Antibody variants against a helix-turn-helix protein

A lysine projects from a helix of our target, a DNA-binding helix-turn-helix protein from Eubacteriales. In the starting antibody Fv, aromatic rings lie against it and glutamates pair with its charge. All the structures and binding effects described here are computed predictions, not measurements.

Target: MQENFKENLKTLRKENNFSQKDLAEKLNTTVKTISHWETGYSEPSISQIIELCEVFAVNPDELLLKS

Starting Fv: VH: EVQLVESGGGLVQPGGSLRLSCAASGFTFSSSWMNWVRQAPGKGLEWVGEILGKPDSYTTHYAESVKGRFTISRDDSKNSLYLQMNSLKTEDTAVYYCAREPLKTLRPKNPNDYKAPWGQGTTVTVSS VL: DIVMTQTPLSLSVTPGQPASISCKSSQSLATDDDLIFLNWVLQKPGQSPQRLIYELSNRDSGVPDRFSGSGSGTDFTLKISRVEAEDVGVYYCMQEVGATTFGQGTKLEIK

A model of the two together, with the target as the first chain:
């Protein structure tokens, strides 16, 4: 997984005042899933990237690319 | 009734190959994260690897000791998990268990989706 | 890999007495939300492993309340308030922060 994604994910989550649990609930997944994405142990699927963009109201470049 | 049943164990020579199967029932298989765990004779438990569910694009992770030699796969239409073992070594001798990691979802479709069952195990012996 | 170290490796307990098993990790198991991905697994003689405790302190369905998990940071404990004959077996701690790893196991026997 790109180093940019895990850092952008954590930044966007905190900017929206979401805990990892809050984000997991919005995506109908687990805290373990979110935690694994933020440490870089796992990567989200393309569908999950789309859901993240919808939850944060951002374009994919804000999630996947260097800001 | 939640059940995992492993099969396919046997005796194989070093360098050989073997394919293990795990038949699942009683829970939502397609979204479940599944694990292989092994136990060498007289030893403790050792994680072999995992395969995530359909929502996670079936991503796999492996223990360093088996990376490049073992492949985990699944067939959700058959509720089945597989472990392809290649280039087997004597240190791969163990009982192999499949195990389910339950997803804590807000809307479970099956009351058994909170359970974390293990199978009975299948024995792999790698010996000359 | 995160190394999990259990103590003691063997424990002999009089029925009705408490038991305590320690597990230490080589690094923190806490998430950003302070949830802790630490589980306890029991393997009874001649049986497959079964999960007892998940995410530090949550008992699985059917696990008696005499079992409790606790800890923080890198130090974790499984306690059995009153040991019964059916509790014999090998107890493993395990972590799920990344690639799963198990402790060495603690064998519990009845005196």
């Amino acid at each position: 997984m790109q180093e940019n994604f895990k850092e952008n994910l954590k930044t966007l989550r905190k900017e929206n005042n979401f805990s990892q649990k809050d984000l997991a609930e919005k995506l109908n997944t687990t805290v373990k899933t979110i935690s694994h994405w933020e440490t870089g142990y796992s990567e989200p699927s393309i569908s999950q990237i789309i859901e993240l963009c919808e939850v944060f109201a951002v374009n994919p470049d804000e999630l996947l690319l260097k800001s | 009734e939640v059940q995992l049943v492993e099969s396919g164990g046997g005796l194989v020579q070093p360098g050989g190959s073997l394919r293990l199967s795990c038949a699942a029932s009683g829970f939502t298989f397609s979204s479940s994260w599944m694990n292989w765990v092994r136990q060498a004779p007289g030893k403790g438990l050792e994680w072999v690897g995992e395969i995530l569910g359909k929502p996670d694009s079936y991503t796999t992770h492996y223990a360093e000791s088996v990376k490049g030699r073992f492949t985990i796969s699944r067939d959700d239409s058959k509720n089945s998990l597989y472990l392809q073992m290649n280039s087997l070594k004597t240190e791969d001798t163990a009982v192999y268990y499949c195990a389910r990691e339950p997803l804590k979802t807000l809307r479970p479709k099956n009351p058994n989706d909170y359970k974390a069952p293990w199978g009975q195990g299948t024995t792999v012996t790698v010996s000359s | 890999d995160i190394v999990m170290t259990q103590t003691p490796l063997s424990l002999s307990v009089t029925p009705g007495q408490p038991a305590s098993i320690s597990c230490k990790s080589s690094q923190s198991l806490a998430t950003d939300d302070d949830l802790i991905f630490l589980n306890w697994v029991l393997q009874k003689p001649g049986q497959s492993p079964q999960r007892l405790i998940y995410e530090l302190s949550n008992r699985d369905s059917g696990v008696p309340d005499r079992f409790s998990g606790s800890g923080s940071g890198t130090d974790f404990t499984l306690k059995i308030s009153r040991v019964e004959a059916e509790d014999v077996g090998v107890y493993y701690c395990m972590q799920e922060v990344g690639a799963t790893t198990f402790g060495q196991g603690t064998k519990l026997e009845i005196k």

Numbering runs sequentially along each chain. Antibody residues are labelled heavy or light, and the rest belong to the target. Each mutant is compared with the parent, the best design so far.

The first mutant puts phenylalanine in place of heavy Leu106 and aspartate in place of light Phe37. It may well bind less tightly than the parent, by prediction. Heavy 106 shifts from Glu25 to Asn28. The aspartate forms a salt bridge with Lys32 but gives up the ring's packing against Val31, Lys32 and Ser35. The charge may not repay that loss, though either swap could be responsible.

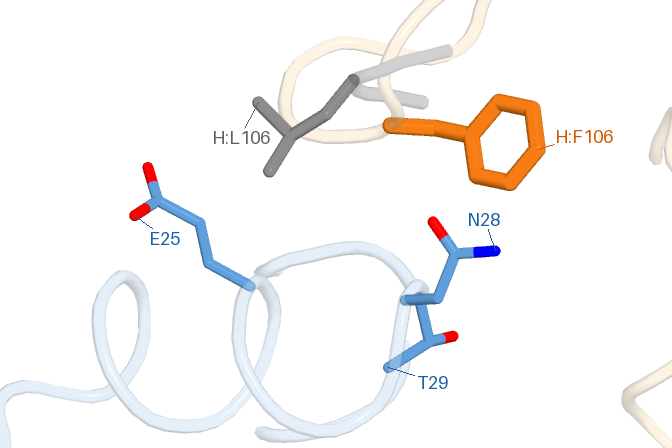
Phenylalanine (orange) in place of heavy Leu106 (gray), with target Glu25, Asn28 and Thr29 (blue). Only one of the repeated predictions is pictured each time, with dashes for its possible hydrogen bonds; some don't hold up in repeat predictions, and the text doesn't count them.

Leucine in place of heavy Trp33, with glutamate in place of light Asp32, is predicted to reduce affinity. In the parent, the tryptophan covers Lys32, Thr33 and His36, while the aspartate pairs with Lys10, Arg13 and Lys14. The mutant cannot be placed reliably on the target, so lost aromatic packing is only a possible cause.

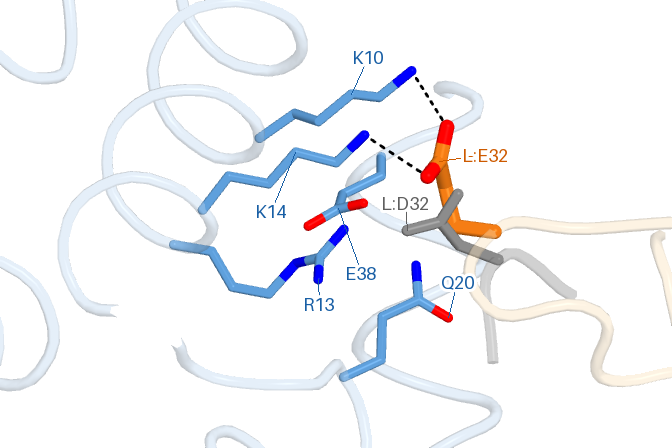
Glutamate in place of light Asp32, with target Lys10, Arg13, Lys14, Gln20 and Glu38.

Glycine in place of heavy Leu52 and proline in place of heavy Asp56 seem strongly unfavorable to modelled binding. The leucine has no steady contact, but the aspartate hydrogen-bonds to Gln48, which a proline side chain cannot do. Both swaps could also reshape their loop, though the mutant's binding geometry is uncertain.

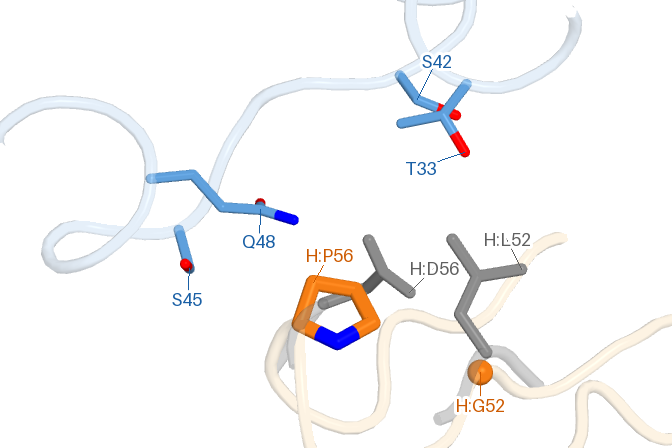
Glycine and proline in place of heavy Leu52 and Asp56, laid onto the parent's pose, with target Thr33, Ser42, Ser45 and Gln48.

Phenylalanine in place of light Gly98 leaves the antibody a weaker predicted binder. Glycine only grazes His36 and Tyr41, whereas the ring rests against Thr39 and Tyr41. The added contact does not explain the decline; perhaps the loop needs glycine's small size or flexibility.

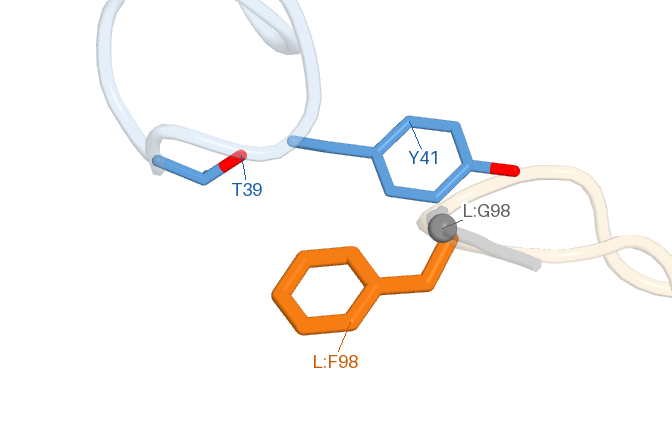
Phenylalanine in place of light Gly98, with target Thr39 and Tyr41.

Given arginine in place of heavy Leu106 and leucine in place of light Gly98, computed binding drops. Heavy 106 leaves Glu25 and merely brushes Asn28. The new leucine meets Tyr41, but light Asp32 loses its salt bridge to Lys10. Bulk at light 98 may again be unwelcome.

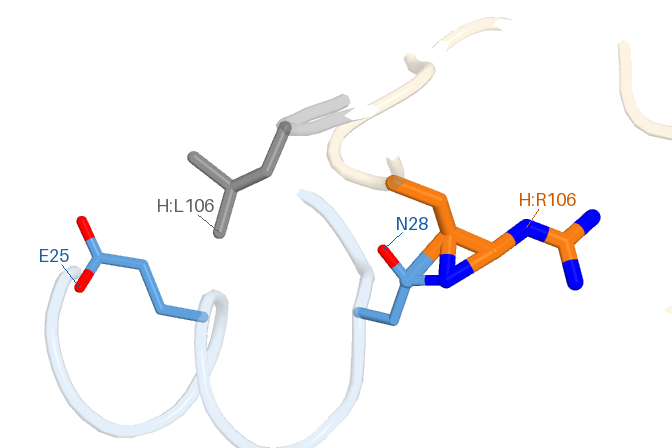
Arginine in place of heavy Leu106, with target Glu25 and Asn28.

With phenylalanine in place of heavy Leu103 and serine in place of light Ala99, the antibody likely ranks below the parent in predicted binding. The leucine has no stable contact, while the alanine lies against Tyr41 and hydrogen-bonds to it through its own backbone. Without a dependable structure for the mutant, the cause stays open.

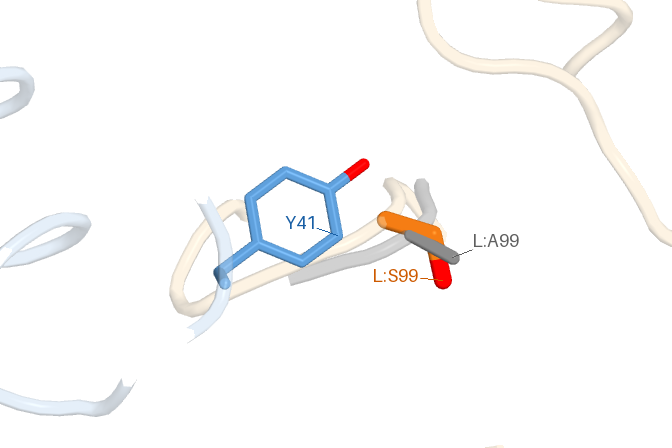
Serine in place of light Ala99, with target Tyr41.

Taken together, leucine in place of light Phe37 and phenylalanine in place of light Val97 may well tighten predicted binding, and this mutant becomes the parent. The leucine gives up the old ring's packing and only skims Lys32. Light 97 keeps its backbone hydrogen bond to His36 and adds packing against Thr39. Light Thr31 also gains a hydrogen bond to Gln20 and contact with Ser35, suggesting that its loop settles closer. Neither swap can be credited alone.

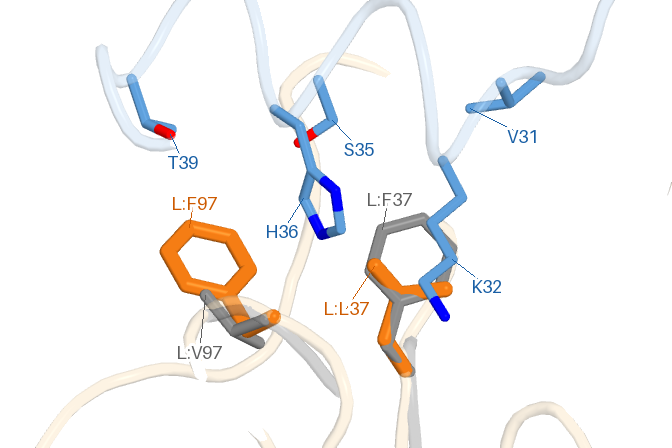
Leucine and phenylalanine in place of light Phe37 and Val97, with target Val31, Lys32, Ser35, His36 and Thr39.

Histidine in place of light Phe97 is classed by the prediction as affinity-reducing. The smaller, more polar ring loses the Thr39 packing and the backbone bond to His36. Heavy Glu50 meanwhile trades its hydrogen bond to Tyr41 for a salt bridge with Lys32. Since valine and phenylalanine both keep the His36 bond, a nonpolar side chain probably helps position this backbone.

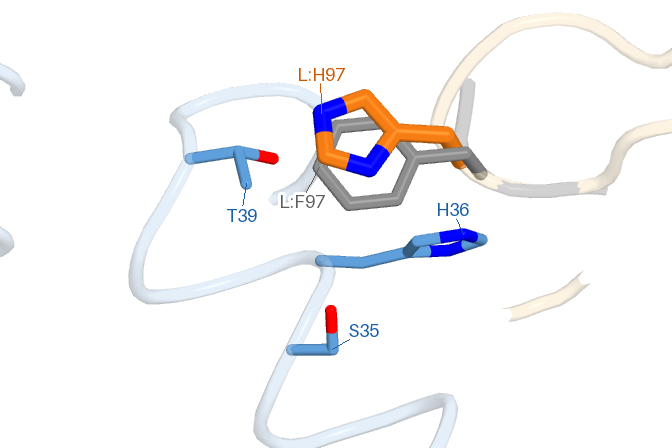
Histidine in place of light Phe97, with target Ser35, His36 and Thr39.

Threonine in place of light Glu96 seems favorable to computed binding and is carried forward. A salt bridge with Lys32 becomes a hydrogen bond, while the packing there and the backbone bond to His36 survive. Heavy His61 gains a hydrogen bond to Tyr41. Because heavy Glu101 already pairs with Lys32, another acid beside it may be unnecessary.

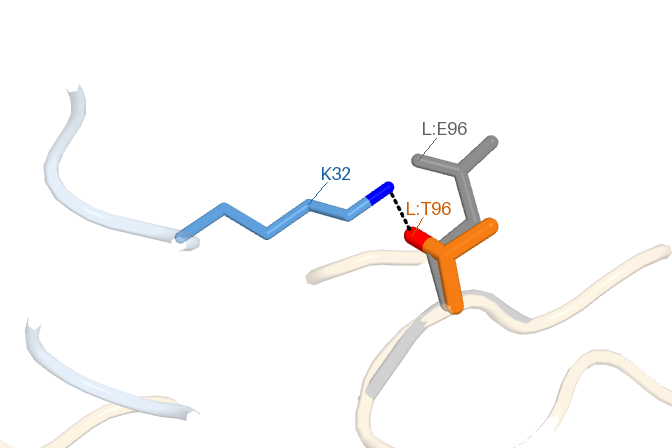
Threonine in place of light Glu96, with target Lys32.

Lysine in place of heavy Pro55 and aspartate in place of heavy Glu101 leave a stronger predicted binder, and both are kept. The proline's backbone bonds to Gln48; the lysine instead reaches the backbone of Leu27 and Asn28, while its own backbone bonds to Ser45. Exposed carbonyls at a helix end would suit its positive tip. The aspartate retains the Lys32 salt bridge, although light Thr96 loses its hydrogen bond there. The gain could come from either swap.

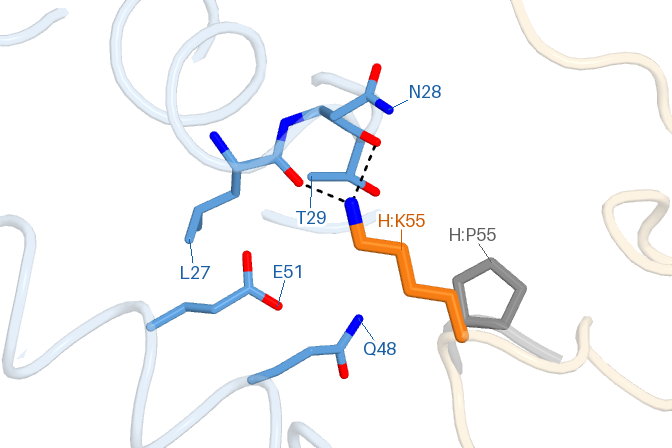
Lysine in place of heavy Pro55, with target Leu27, Asn28, Thr29, Gln48 and Glu51.

Given tyrosine in place of heavy Leu52, modelled binding falls. Leucine just grazes Ser42, and the larger ring makes only glancing contact with His36, Tyr41 and Ser42. Heavy His61 loses a hydrogen bond to Ser42, so the ring may disturb a neighbor while adding little.

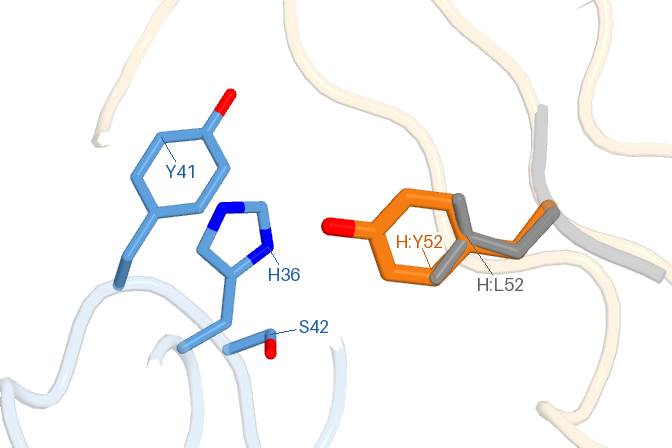
Tyrosine in place of heavy Leu52, with target His36, Tyr41 and Ser42.

With tyrosine in place of heavy Lys55 and glutamine in place of light Thr31, predicted binding likely ranks far below the parent's. The swaps remove the amine that reaches Leu27 and Asn28, and the compact side chain that bonds to Gln20 and fits against Val31 and Ser35. No trustworthy complex emerges to show which loss matters more.

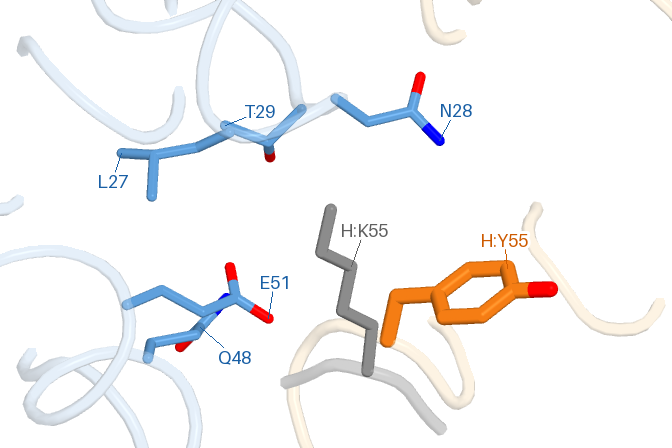
Tyrosine in place of heavy Lys55, with target Leu27, Asn28, Thr29, Gln48 and Glu51.

Taken alone, glutamine in place of light Asp33 may well weaken predicted binding greatly. It still lies against Ser19 and Gln20, but the aspartate's hydrogen bonds, including those to the backbone of Gln20 and Lys21, disappear. So does the bond from heavy His61 to Ser42. Gln20 and Lys21 begin a helix, where free backbone NH groups probably favor a short, negative side chain over a longer, neutral one.

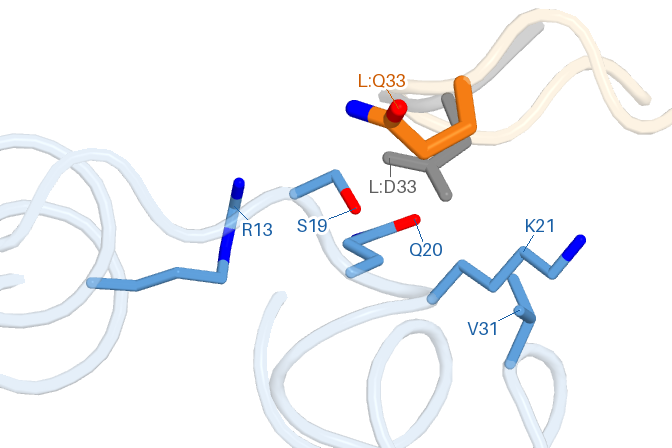
Glutamine in place of light Asp33, with target Arg13, Ser19, Gln20, Lys21 and Val31.

Glycine in place of heavy Ser57, with proline in place of light Thr100, is computed to enhance affinity, and both swaps are kept. Heavy 57 only brushes Ser45 before and after, the proline gains a faint touch on Tyr41, and heavy His61 loses its Ser42 hydrogen bond. These contacts do not explain the gain; a change in loop shape might.

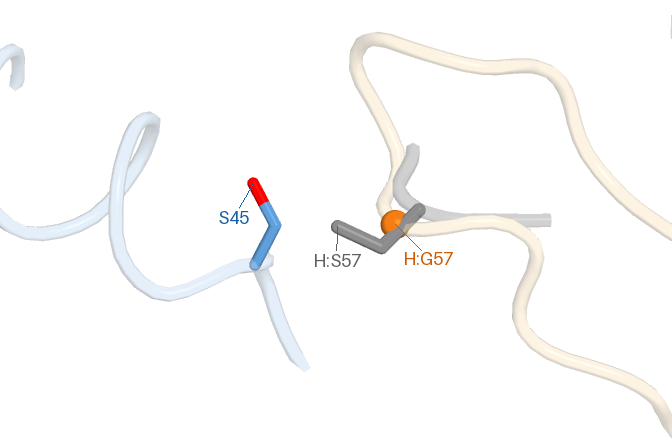
Glycine in place of heavy Ser57, with target Ser45.

Given glutamate in place of heavy Asp101 and isoleucine in place of light Thr31, expected binding drops sharply. Glutamate keeps the Lys32 salt bridge. Isoleucine still fits against Val31 and Ser35 but has no hydroxyl for Gln20. Elsewhere, heavy His61 loses its bond to Tyr41, heavy Leu106 leaves Glu25, and light Asp32 parts from Lys10. The missing hydroxyl is a plausible cause, though the longer acid may contribute.

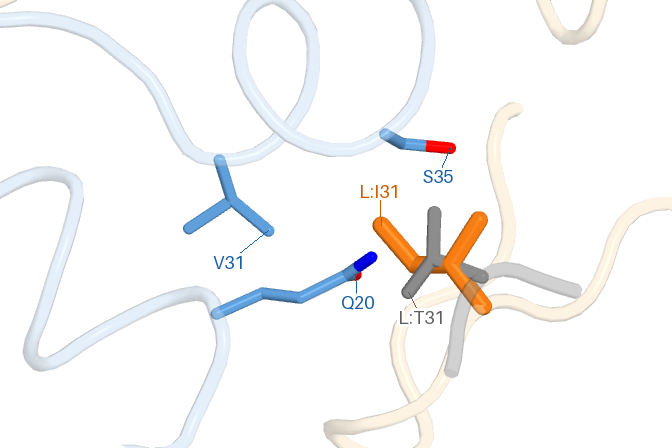
Isoleucine in place of light Thr31, with target Gln20, Val31 and Ser35.

The best design overall carries heavy Lys55, Gly57 and Asp101, along with light Leu37, Thr96, Phe97 and Pro100. It is predicted to bind far better than the start, with a confidently modelled interface.

Final Fv: VH: EVQLVESGGGLVQPGGSLRLSCAASGFTFSSSWMNWVRQAPGKGLEWVGEILGKKDGYTTHYAESVKGRFTISRDDSKNSLYLQMNSLKTEDTAVYYCARDPLKTLRPKNPNDYKAPWGQGTTVTVSS VL: DIVMTQTPLSLSVTPGQPASISCKSSQSLATDDDLILLNWVLQKPGQSPQRLIYELSNRDSGVPDRFSGSGSGTDFTLKISRVEAEDVGVYYCMQTFGAPTFGQGTKLEIK

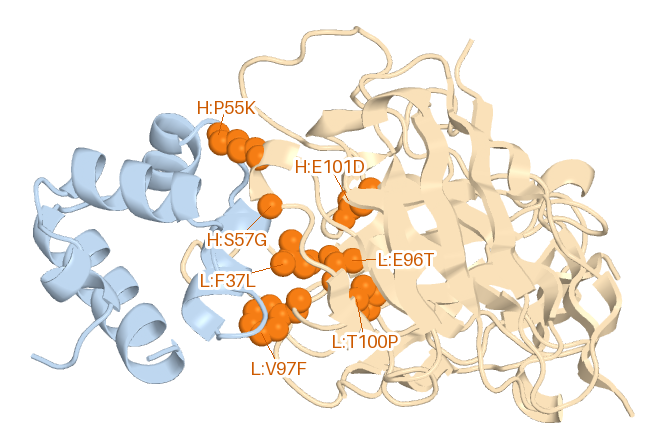
The final complex, with the target pale blue, the antibody pale orange and side chains that differ from the start as orange spheres.

The predictions favor a binder that meets this target's exposed backbone, with aspartate at light 33 for Gln20 and Lys21 and, less certainly, lysine at heavy 55 for Leu27 and Asn28. Around Lys32, the favored combination is tryptophan at heavy 33, aspartate at heavy 101, leucine at light 37 and a neutral threonine at light 96. An aspartate at light 32 faces Lys10, Arg13 and Lys14, a small hydroxyl side chain at light 31 serves Gln20, and a nonpolar ring at light 97 covers Thr39. Heavy Glu50, heavy His61 and light Ala99 hold Tyr41.

Several of these preferences rest on paired swaps. The clearest things to avoid come from single ones: a large ring at light 98 or heavy 52, histidine at light 97 and, above all, glutamine in place of light Asp33.